# Redesigning an antibody Fv against a DUF3194 protein

The target was a DUF3194 domain-containing protein from Halobacteria.

Target sequence: MPTDDEVVATASEAAEGMIFSRYKRSAVRDLDITVGFEDGILDIDIYLNPPDDADPDPEAVVEEAIQAAESAVDELFADE

Starting Fv, numbered sequentially along each chain: VH: QVQLQESGPGLVKPSETLSLTCTVSGFSVGFFQWHWVRQAPGKGLEWLGVILHEGKTYYNTPFTSRLTISVDTSKNQFSLKLSSVTAADTAVYYCARERSTVMQHWGQGTLVTVSS VL: EIVLTQSPDFQSVTPKEKVTITCRASQSVDSLLHWYQQKPDQSPKLLIKHASTLESGIPSRFSGSGSGTDFTLTINSLEAEDAATYYCQQDYERLLTFGQGTKLEIK

Modelled complex:
């Protein structure tokens, strides 16, 4: 069984990894990823201050990051 | 906790392909950014490249024609192939995991010697 | 390519001295510069991230400063175990680069 801390770290790190696969580090002004895991429910909230003239679209990147985090947590429980 | 271990042949003949594997434990290799770095004997660190989420790669300029980095999620490994090696490719090769935008976790390194 | 030039290449130092190592970038890297320590026959170890943030578990005698193009790693009151080679590294661009290294030896 993964611990709550393992779940939170896995989700946060997967979301961050997706964002920085789309934007180089120097292009992102601010990024805040908040992950909660209580009673088996995963909560992910992302604030992204994107690069000027953002391409790809920041809303799409945030959606991709949330999906990456959910998938990473699903894999963590599947390997259990 | 995350642990990384390089493996592969310690001796490779000139003109052949150098092939190394980094085995990851404690975390899925399918996520994050995974790096290869090398160090020739008595020399400094040289970044080779990175593989990102969903398999996108960036390679250091001198290696773009010879280097391939790939991921095998079923074995939880990522790999390096460097073709057409010469004695100049003799080095200790490190795999590393990027966490929070920095290479925080490193393998122990493996020496590869290119010699006839 | 962003070139990182360290100074000095080599320094022989006495325990308890203050030691300063510099890294100069060929263009601004903002604060996206990191410092690593490498002891003989060991993997590099992260010391300082983002110019000035001390990595967890690293002794407080280590500190970093700078932004833009000029960066400094400082070791206050050097200890014998600090004999190592030190590297700066930038990730401002996707093409990561390291400085050439600074080797510290104990007199």
């Amino acid at each position: 069984m993964p611990t709550d801390d393992e779940v939170v770290a896995t989700a946060s790190e997967a979301a961050e990894g997706m964002i920085f696969s789309r934007y180089k580090r120097s292009a992102v002004r601010d990024l805040d990823i908040t992950v909660g895991f209580e009673d088996g429910i995963l909560d992910i909230d992302i604030y992204l201050n994107p690069p000027d003239d953002a391409d790809p679209d920041p809303e799409a990147v945030v959606e991709e990051a949330i999906q990456a985090a959910e998938s990473a947590v699903d894999e963590l429980f599947a390997d259990e | 906790q995350v642990q990384l271990q390089e493996s592969g042949p310690g001796l490779v003949k000139p003109s052949e392909t150098l092939s190394l594997t980094c085995t990851v434990s404690g975390f899925s290799v399918g996520f994050f950014q995974w790096h290869w770095v090398r160090q020739a004997p008595g020399k400094g660190l040289e970044w080779l490249g990175v593989i990102l989420h969903e398999g996108k790669t960036y390679y250091n300029t001198p290696f773009t024609s010879r280097l391939t980095i790939s991921v095998d999620t079923s074995k939880n490994q990522f790999s390096l192939k460097l073709s057409s090696v010469t004695a100049a490719d003799t080095a200790v090769y490190y795999c590393a995991r990027e966490r929070s935008t920095v290479m925080q976790h490193w393998g122990q390194g493996t020496l590869v010697t290119v010699s006839s | 390519e962003i070139v990182l030039t360290q100074s000095p290449d080599f320094q022989s130092v006495t325990p308890k001295e203050k030691v300063t190592i510099t890294c100069r970038a060929s263009q601004s890297v903002d604060s996206l510069l990191h410092w690593y320590q490498q002891k003989p026959d060991q993997s590099p170890k992260l010391l300082i991230k983002h110019a000035s943030t001390l990595e967890s578990g690293i002794p407080s005698r280590f500190s970093g400063s700078g932004s833009g193009t000029d960066f400094t790693l400082t070791i206050n009151s050097l200890e014998a175990e600090d004999a190592a080679t030190y590297y700066c590294q930038q990730d401002y661009e996707r093409l990561l680069t390291f400085g050439q290294g600074t080797k510290l030896e104990i007199k």

Every structure and binding outcome here was predicted by computation, and none was measured in an experiment.

## Round 1: heavy S100A+T101I, light L32I+E93T

Heavy S100 grazed target E16, and heavy T101 rested against target F20 and R25. Light L32 lay on target R25 and S26, while light E93 formed a salt bridge with target K24.

Predicted binding was greatly reduced, so the starting design remained the current lead. The variant could not be placed reliably on the target, leaving the cause unclear.

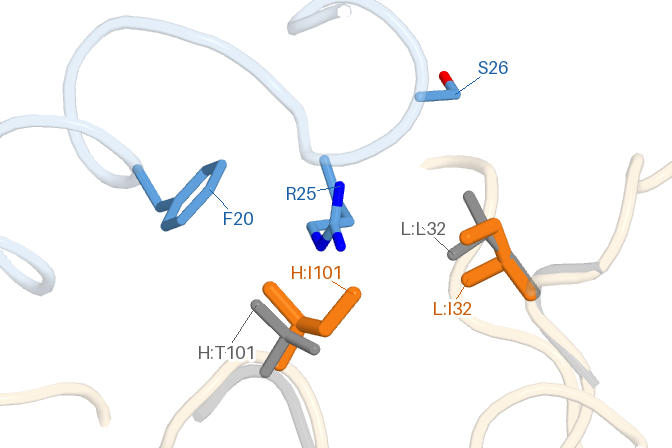
Heavy T101I and light L32I laid onto the earlier pose, with old side chains gray, new ones orange and target F20, R25 and S26 blue. Only one of the repeated predictions is pictured each time, with dashes for its possible hydrogen bonds; only those that persist from model to model count as bonds in the text.

## Round 2: heavy H53V, light D30E

Heavy H53, in CDR-H2, touched target M18. Light D30 had no lasting contact.

The predicted effect was positive, and this became the current lead. Heavy V53 packed against target M18 and S21 and added a backbone hydrogen bond to the latter, while light E30 found no steady partner. The compact valine probably fitted this helix better, although it was not tested alone.

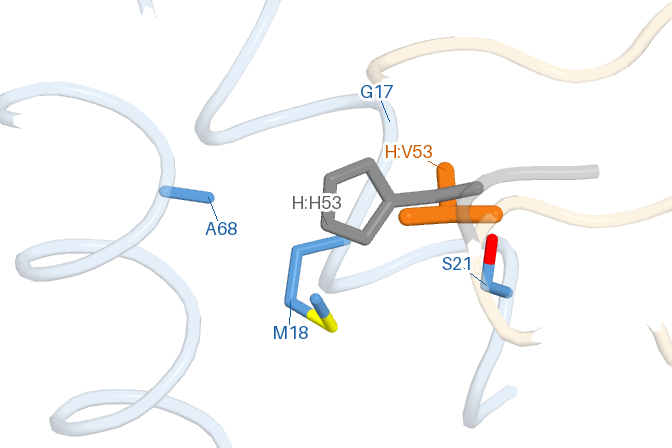
Heavy H53V with target G17, M18, S21 and A68.

## Round 3: light Y92R+E93K

In CDR-L3, light Y92 held target S26 through packing and a backbone hydrogen bond, and light E93 paired with target K24.

The variant was expected to be a much weaker binder and was dropped. No dependable complex emerged, but two new positive charges near target K24 and R25 could plausibly have caused repulsion.

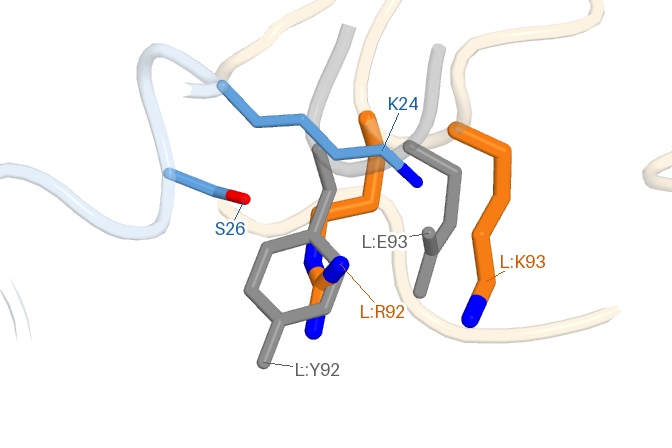
Light Y92R+E93K beside target K24 and S26.

## Round 4: heavy S28R+E54D, light L32Y+Y92F

Heavy S28 hydrogen-bonded to target E75, and heavy E54 paired with target R22. Light L32 touched target R25 and S26, and light Y92 also held that serine.

Predicted binding was reduced, and the current lead stood. Yet heavy R28 gained a salt bridge to target E75, light Y32 bonded to the backbone of target R25, and heavy D54 and light F92 preserved the old contacts.

Elsewhere, CDR-H3 gained bonds to target E16 and R25, but heavy F31 lost target A68, and heavy Q33 and V53 lost their hydrogen bonds to target S21. The Fv may have shifted, giving up more than it gained.

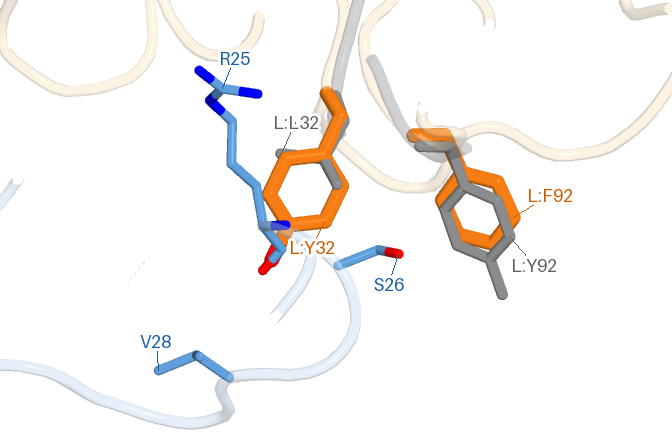
Light L32Y+Y92F with target R25, S26 and V28.

## Round 5: heavy F31Y+F32Y+E54G, light R94F

Heavy F31, in CDR-H1, nestled among target A14, A68, S71, A72 and E75. Heavy F32 touched target E13, and heavy E54 paired with target R22. Light R94 lay against target K24 and bonded to the backbone of target F20 and S21.

The predicted effect was strongly negative, and nothing was kept. The binding geometry was uncertain. Tyrosine's hydroxyl at heavy position 31 may have suited the alanine-rich patch poorly, and glycine could not replace a salt bridge.

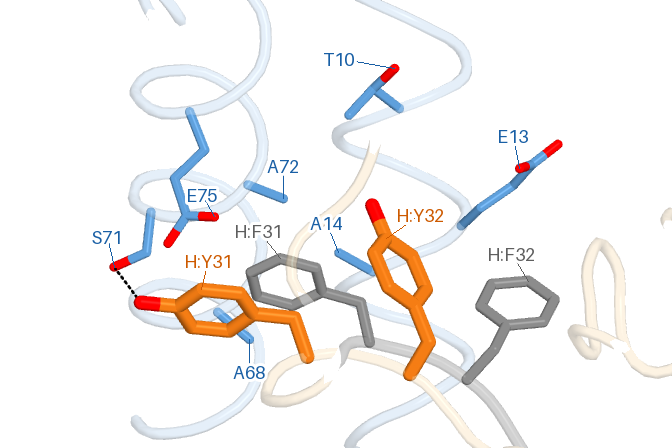
Heavy F31Y+F32Y near target E13, A14, A68 and A72.

## Round 6: heavy F31Q+Q33I+V53H+E98N

Heavy F31 covered the target's alanine patch, and heavy Q33 hydrogen-bonded to target G17 and S21. Heavy V53 sat on target M18 and S21, while heavy E98 had no stable partner.

Predicted binding was sharply reduced, so the current lead stayed. The variant had no trustworthy placement. Putting polar glutamine on a largely nonpolar surface was one possible cost, and undoing the round 2 valine was another.

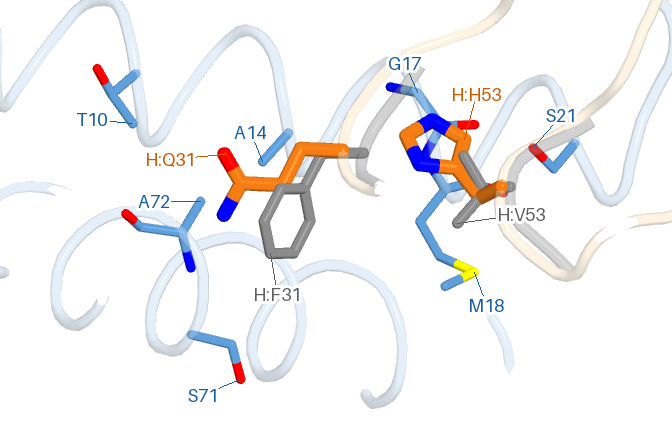
Heavy F31Q+V53H laid onto the earlier pose, near target A14, M18, S21 and A72.

## Round 7: heavy Q33A+V53Y+E54S+S100K

These positions followed one target helix. Heavy Q33 met target G17 and S21, heavy V53 met target M18 and S21, heavy E54 paired with target R22, and heavy S100 brushed target E16.

This design was expected to be a far weaker binder and was set aside. Its position on the target was unresolved. Lost polar bonds or crowding by the larger tyrosine and lysine might have been responsible.

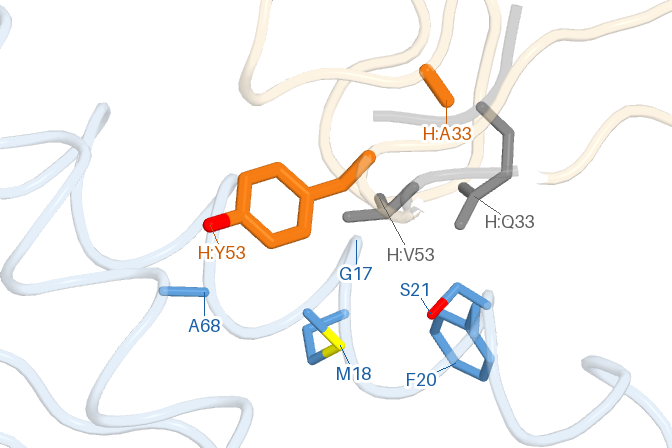
Heavy Q33A+V53Y with target G17, M18, F20 and S21.

## Round 8: heavy F31G+R99K+T101N, light R94Q

Heavy F31 occupied the alanine patch, heavy R99 formed a salt bridge with target E13, and heavy T101 touched target F20 and R25. Light R94 reached target F20, S21 and K24.

The predicted effect was heavily negative, and the variant was discarded. No reliable complex was found. Glycine has no side chain to replace a phenyl ring, which likely contributed.

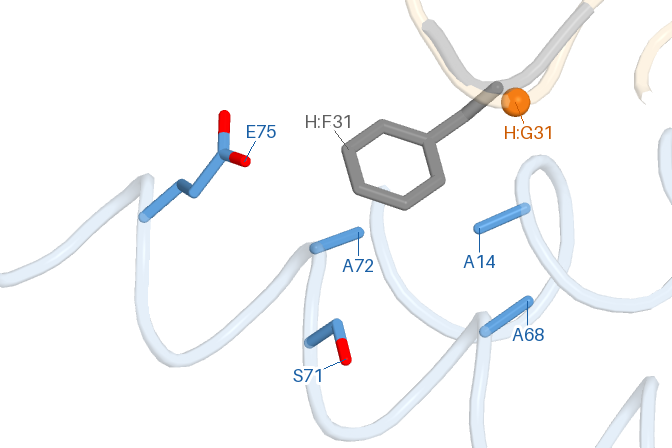
Heavy F31G laid onto the earlier pose, with target A14, A68, S71, A72 and E75.

## Round 9: heavy F27S+F31M

Both substitutions removed rings from CDR-H1, where heavy F27 leaned on target E13 and heavy F31 on the alanine patch.

Predicted binding was greatly reduced, and the current lead held. The variant lacked a clear binding mode. Methionine is hydrophobic but flexible and may have been a poor stand-in for a flat ring, though losing heavy F27 could also explain the result.

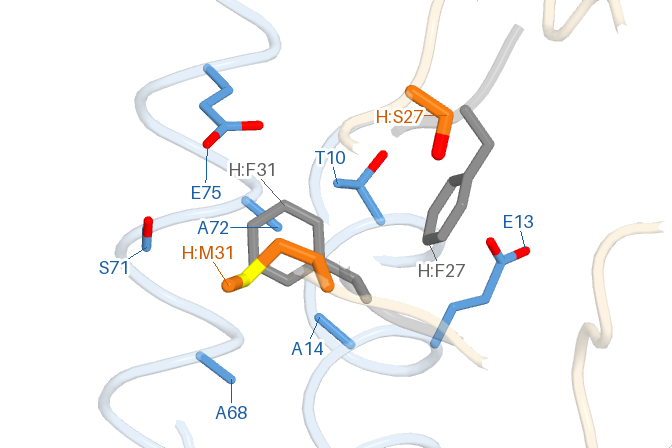
Heavy F27S+F31M near target T10, E13, A14 and A72.

## Round 10: heavy F31Y+Q33N+E54G, light R94F

Three substitutions from round 5 returned, affecting the alanine patch, the bridge to target R22 and the contacts with target F20, S21 and K24. The fourth shortened heavy Q33, which bonded to target G17 and S21.

Again the predicted effect was strongly negative, and nothing carried forward. With no credible structure to inspect, suspicion fell on the shared substitutions as a group.

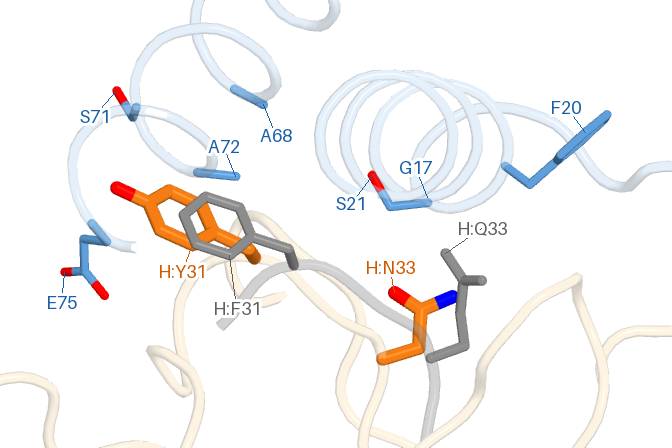
Heavy F31Y+Q33N with target G17, S21, A68 and A72.

## Round 11: heavy F31Y+L52F+T101R, light L32I

Heavy F31 lay on the alanine patch, heavy L52 on target S21, and heavy T101 on target F20 and R25. Light L32 contacted target R25 and S26.

The result was expected to be a much weaker binder and was not retained. It could not be positioned with confidence. Added bulk may have crowded the interface, and the new arginine may have repelled target R25.

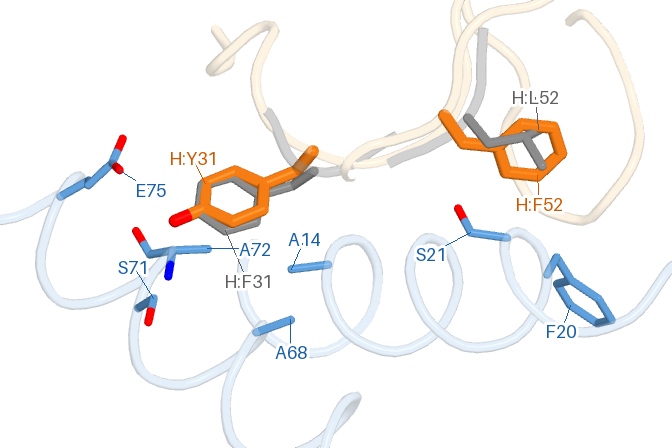
Heavy F31Y+L52F laid onto the earlier pose, near target A14, F20, S21 and A72.

## Round 12: heavy F27E+F31N+R97K, light L32V

Heavy F27 touched target E13, which also formed a salt bridge with heavy R97. Heavy F31 covered the alanine patch, and light L32 met target R25 and S26.

Predicted binding was steeply reduced, leaving the current lead in place. The modelled complex was unreliable. An acid near target E13 and a small polar residue on the alanines were both plausible liabilities.

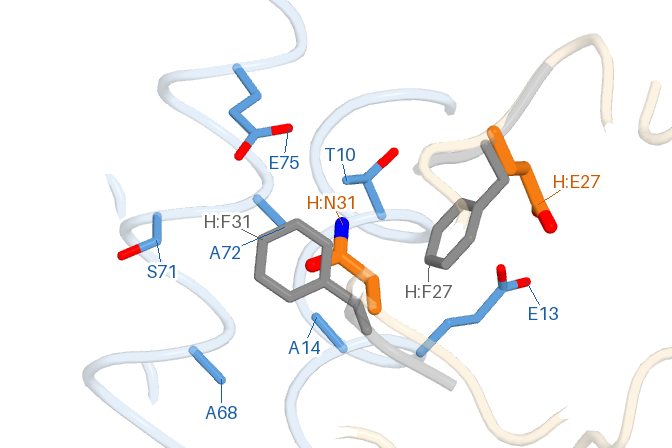
Heavy F27E+F31N laid onto the earlier pose, near target T10, E13, A14 and A72.

## Round 13: light D91S+E93G+R94F+L95T

In CDR-L3, light D91 skimmed target R25, and light E93 paired with target K24. Light R94 touched that lysine and bonded to the backbone of target F20 and S21. Light L95 made no steady contact.

Predicted binding was improved, making this the current lead. Light S91 packed against target R25, light G93 made a backbone hydrogen bond to it, and light F94 settled on target Y23 and K24. Light T95 still had no regular partner. Heavy E98 also gained a salt bridge to target R25, and light Y92 a backbone-to-backbone bond with target S26.

The revised loop seemed to follow the target's surface more closely. Since light R94F was tolerated here, it looked less likely to have been the main problem in rounds 5 and 10.

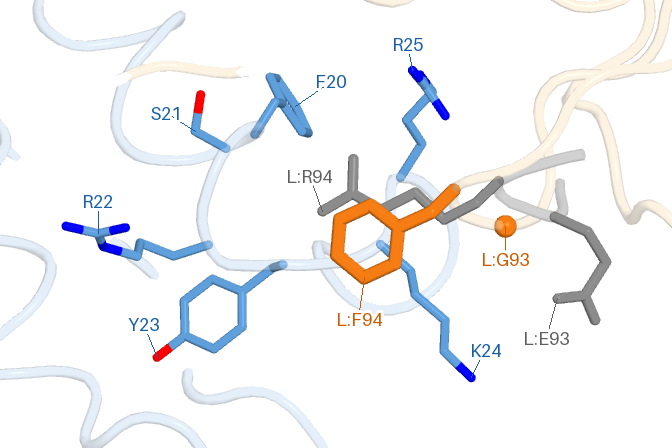
Light E93G+R94F beside target F20 through R25.

## Round 14: heavy F31L+R99Y, light S91D+Y92T

Heavy F31 spanned the alanine patch, and heavy R99 paired with target E13. Light S91 and Y92 rested on target R25 and S26, respectively.

The predicted effect was strongly negative, so the round 13 design stayed. Heavy L31 reached only target A72, and heavy Y99 touched target E13 without a salt bridge. Light T92 kept its backbone bonds but lost its packing, while light D91 gained a bridge to target R25. Heavy Q33 and V53 lost their hydrogen bonds to target S21, and heavy Q33 also left target F20. The new charge pair apparently could not offset these losses.

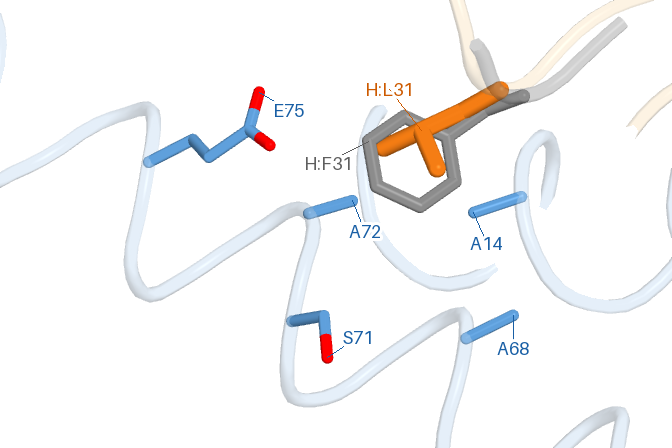
Heavy F31L with target A14, A68, S71, A72 and E75.

## Round 15: heavy F32Y+R99L, light E30D+G93D

Heavy F32 and R99 both touched target E13, the arginine adding a salt bridge. Light E30 by now paired with target R29, and light G93 had its backbone bond to target R25.

This variant was expected to be a stronger binder and became the current lead. Heavy L99 still packed against target E13, but heavy Y32 had no steady contact, and light D30 only brushed target S26. Light D93 kept the backbone bond to target R25, and light S91 gained one. With salt bridges lost and little added, the contacts did not readily explain the improvement.

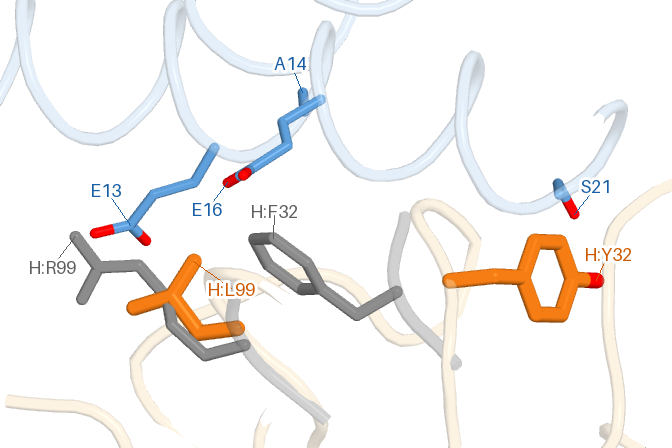
Heavy F32Y+R99L with target E13, A14, E16 and S21.

## Round 16: heavy F31Y+E54G+M103F, light T95P

Heavy F31 still covered the alanine patch. Heavy E54 paired with target R22 but also sat near the like charge of target E64. Neither heavy M103 nor light T95 consistently touched the target.

Predicted binding was greatly reduced, and the variant was dropped. No convincing complex formed in the model. Heavy F31Y+E54G, shared with rounds 5 and 10, was a likely cause, though proline might also have distorted CDR-L3.

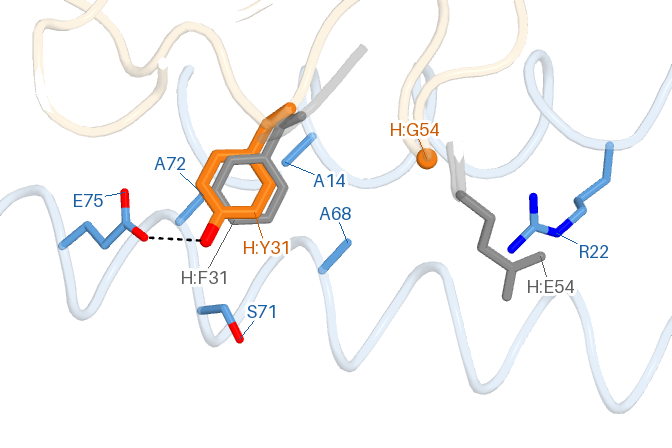
Heavy F31Y+E54G near target A14, R22, A68 and A72.

## The final design

The best design came from round 15 and was expected to be a far stronger binder than the start. It carried heavy F32Y+H53V+R99L and light D91S+E93D+R94F+L95T, with light position 30 back at aspartate.

Final Fv: VH: QVQLQESGPGLVKPSETLSLTCTVSGFSVGFYQWHWVRQAPGKGLEWLGVILVEGKTYYNTPFTSRLTISVDTSKNQFSLKLSSVTAADTAVYYCARELSTVMQHWGQGTLVTVSS VL: EIVLTQSPDFQSVTPKEKVTITCRASQSVDSLLHWYQQKPDQSPKLLIKHASTLESGIPSRFSGSGSGTDFTLTINSLEAEDAATYYCQQSYDFTLTFGQGTKLEIK

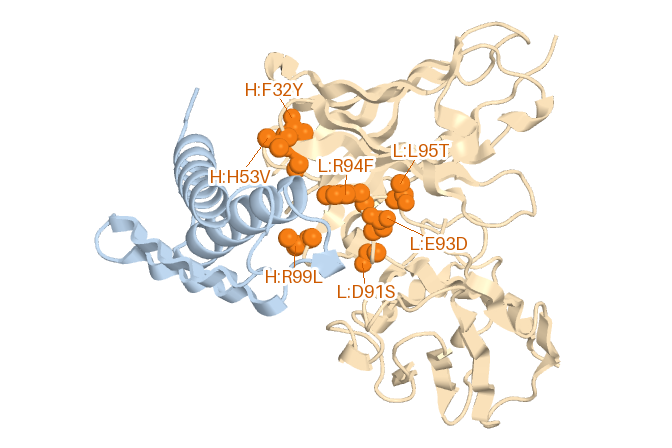
The final complex, with the target pale blue, the binder pale orange and side chains that differ from the start as orange spheres.

## What this target wants from a binder

The predictions most consistently favored phenylalanine at heavy position 31, covering the helical patch around target A14, A68 and A72. Every variant replacing it fared far worse, whether with tyrosine, an aliphatic or polar residue, or glycine, although it was never changed alone.

Along the helix from target E13 to R22, the favored designs combined compact packing groups with matched polar partners. Heavy L52 and V53 lay on target S21, the valine also on target M18, and heavy Q33 bonded to the backbone of target G17. Heavy R97 and E54 supplied opposite charges for target E13 and R22, while heavy position 99 did not need a charge.

Around target Y23 to S26, the predictions favored a small residue at light position 91, rings at light 92 and 94, and backbone hydrogen bonds from CDR-L3. Heavy T101 and light L32 packed against target R25, and heavy E98 balanced its charge.

The results argued against adding positive charge near target K24 and R25, stripping rings from CDR-H1, or disturbing the hydrogen bonds to target S21. Extra salt bridges were no guarantee of better predicted binding, and packing and backbone bonds appeared to be the better guide.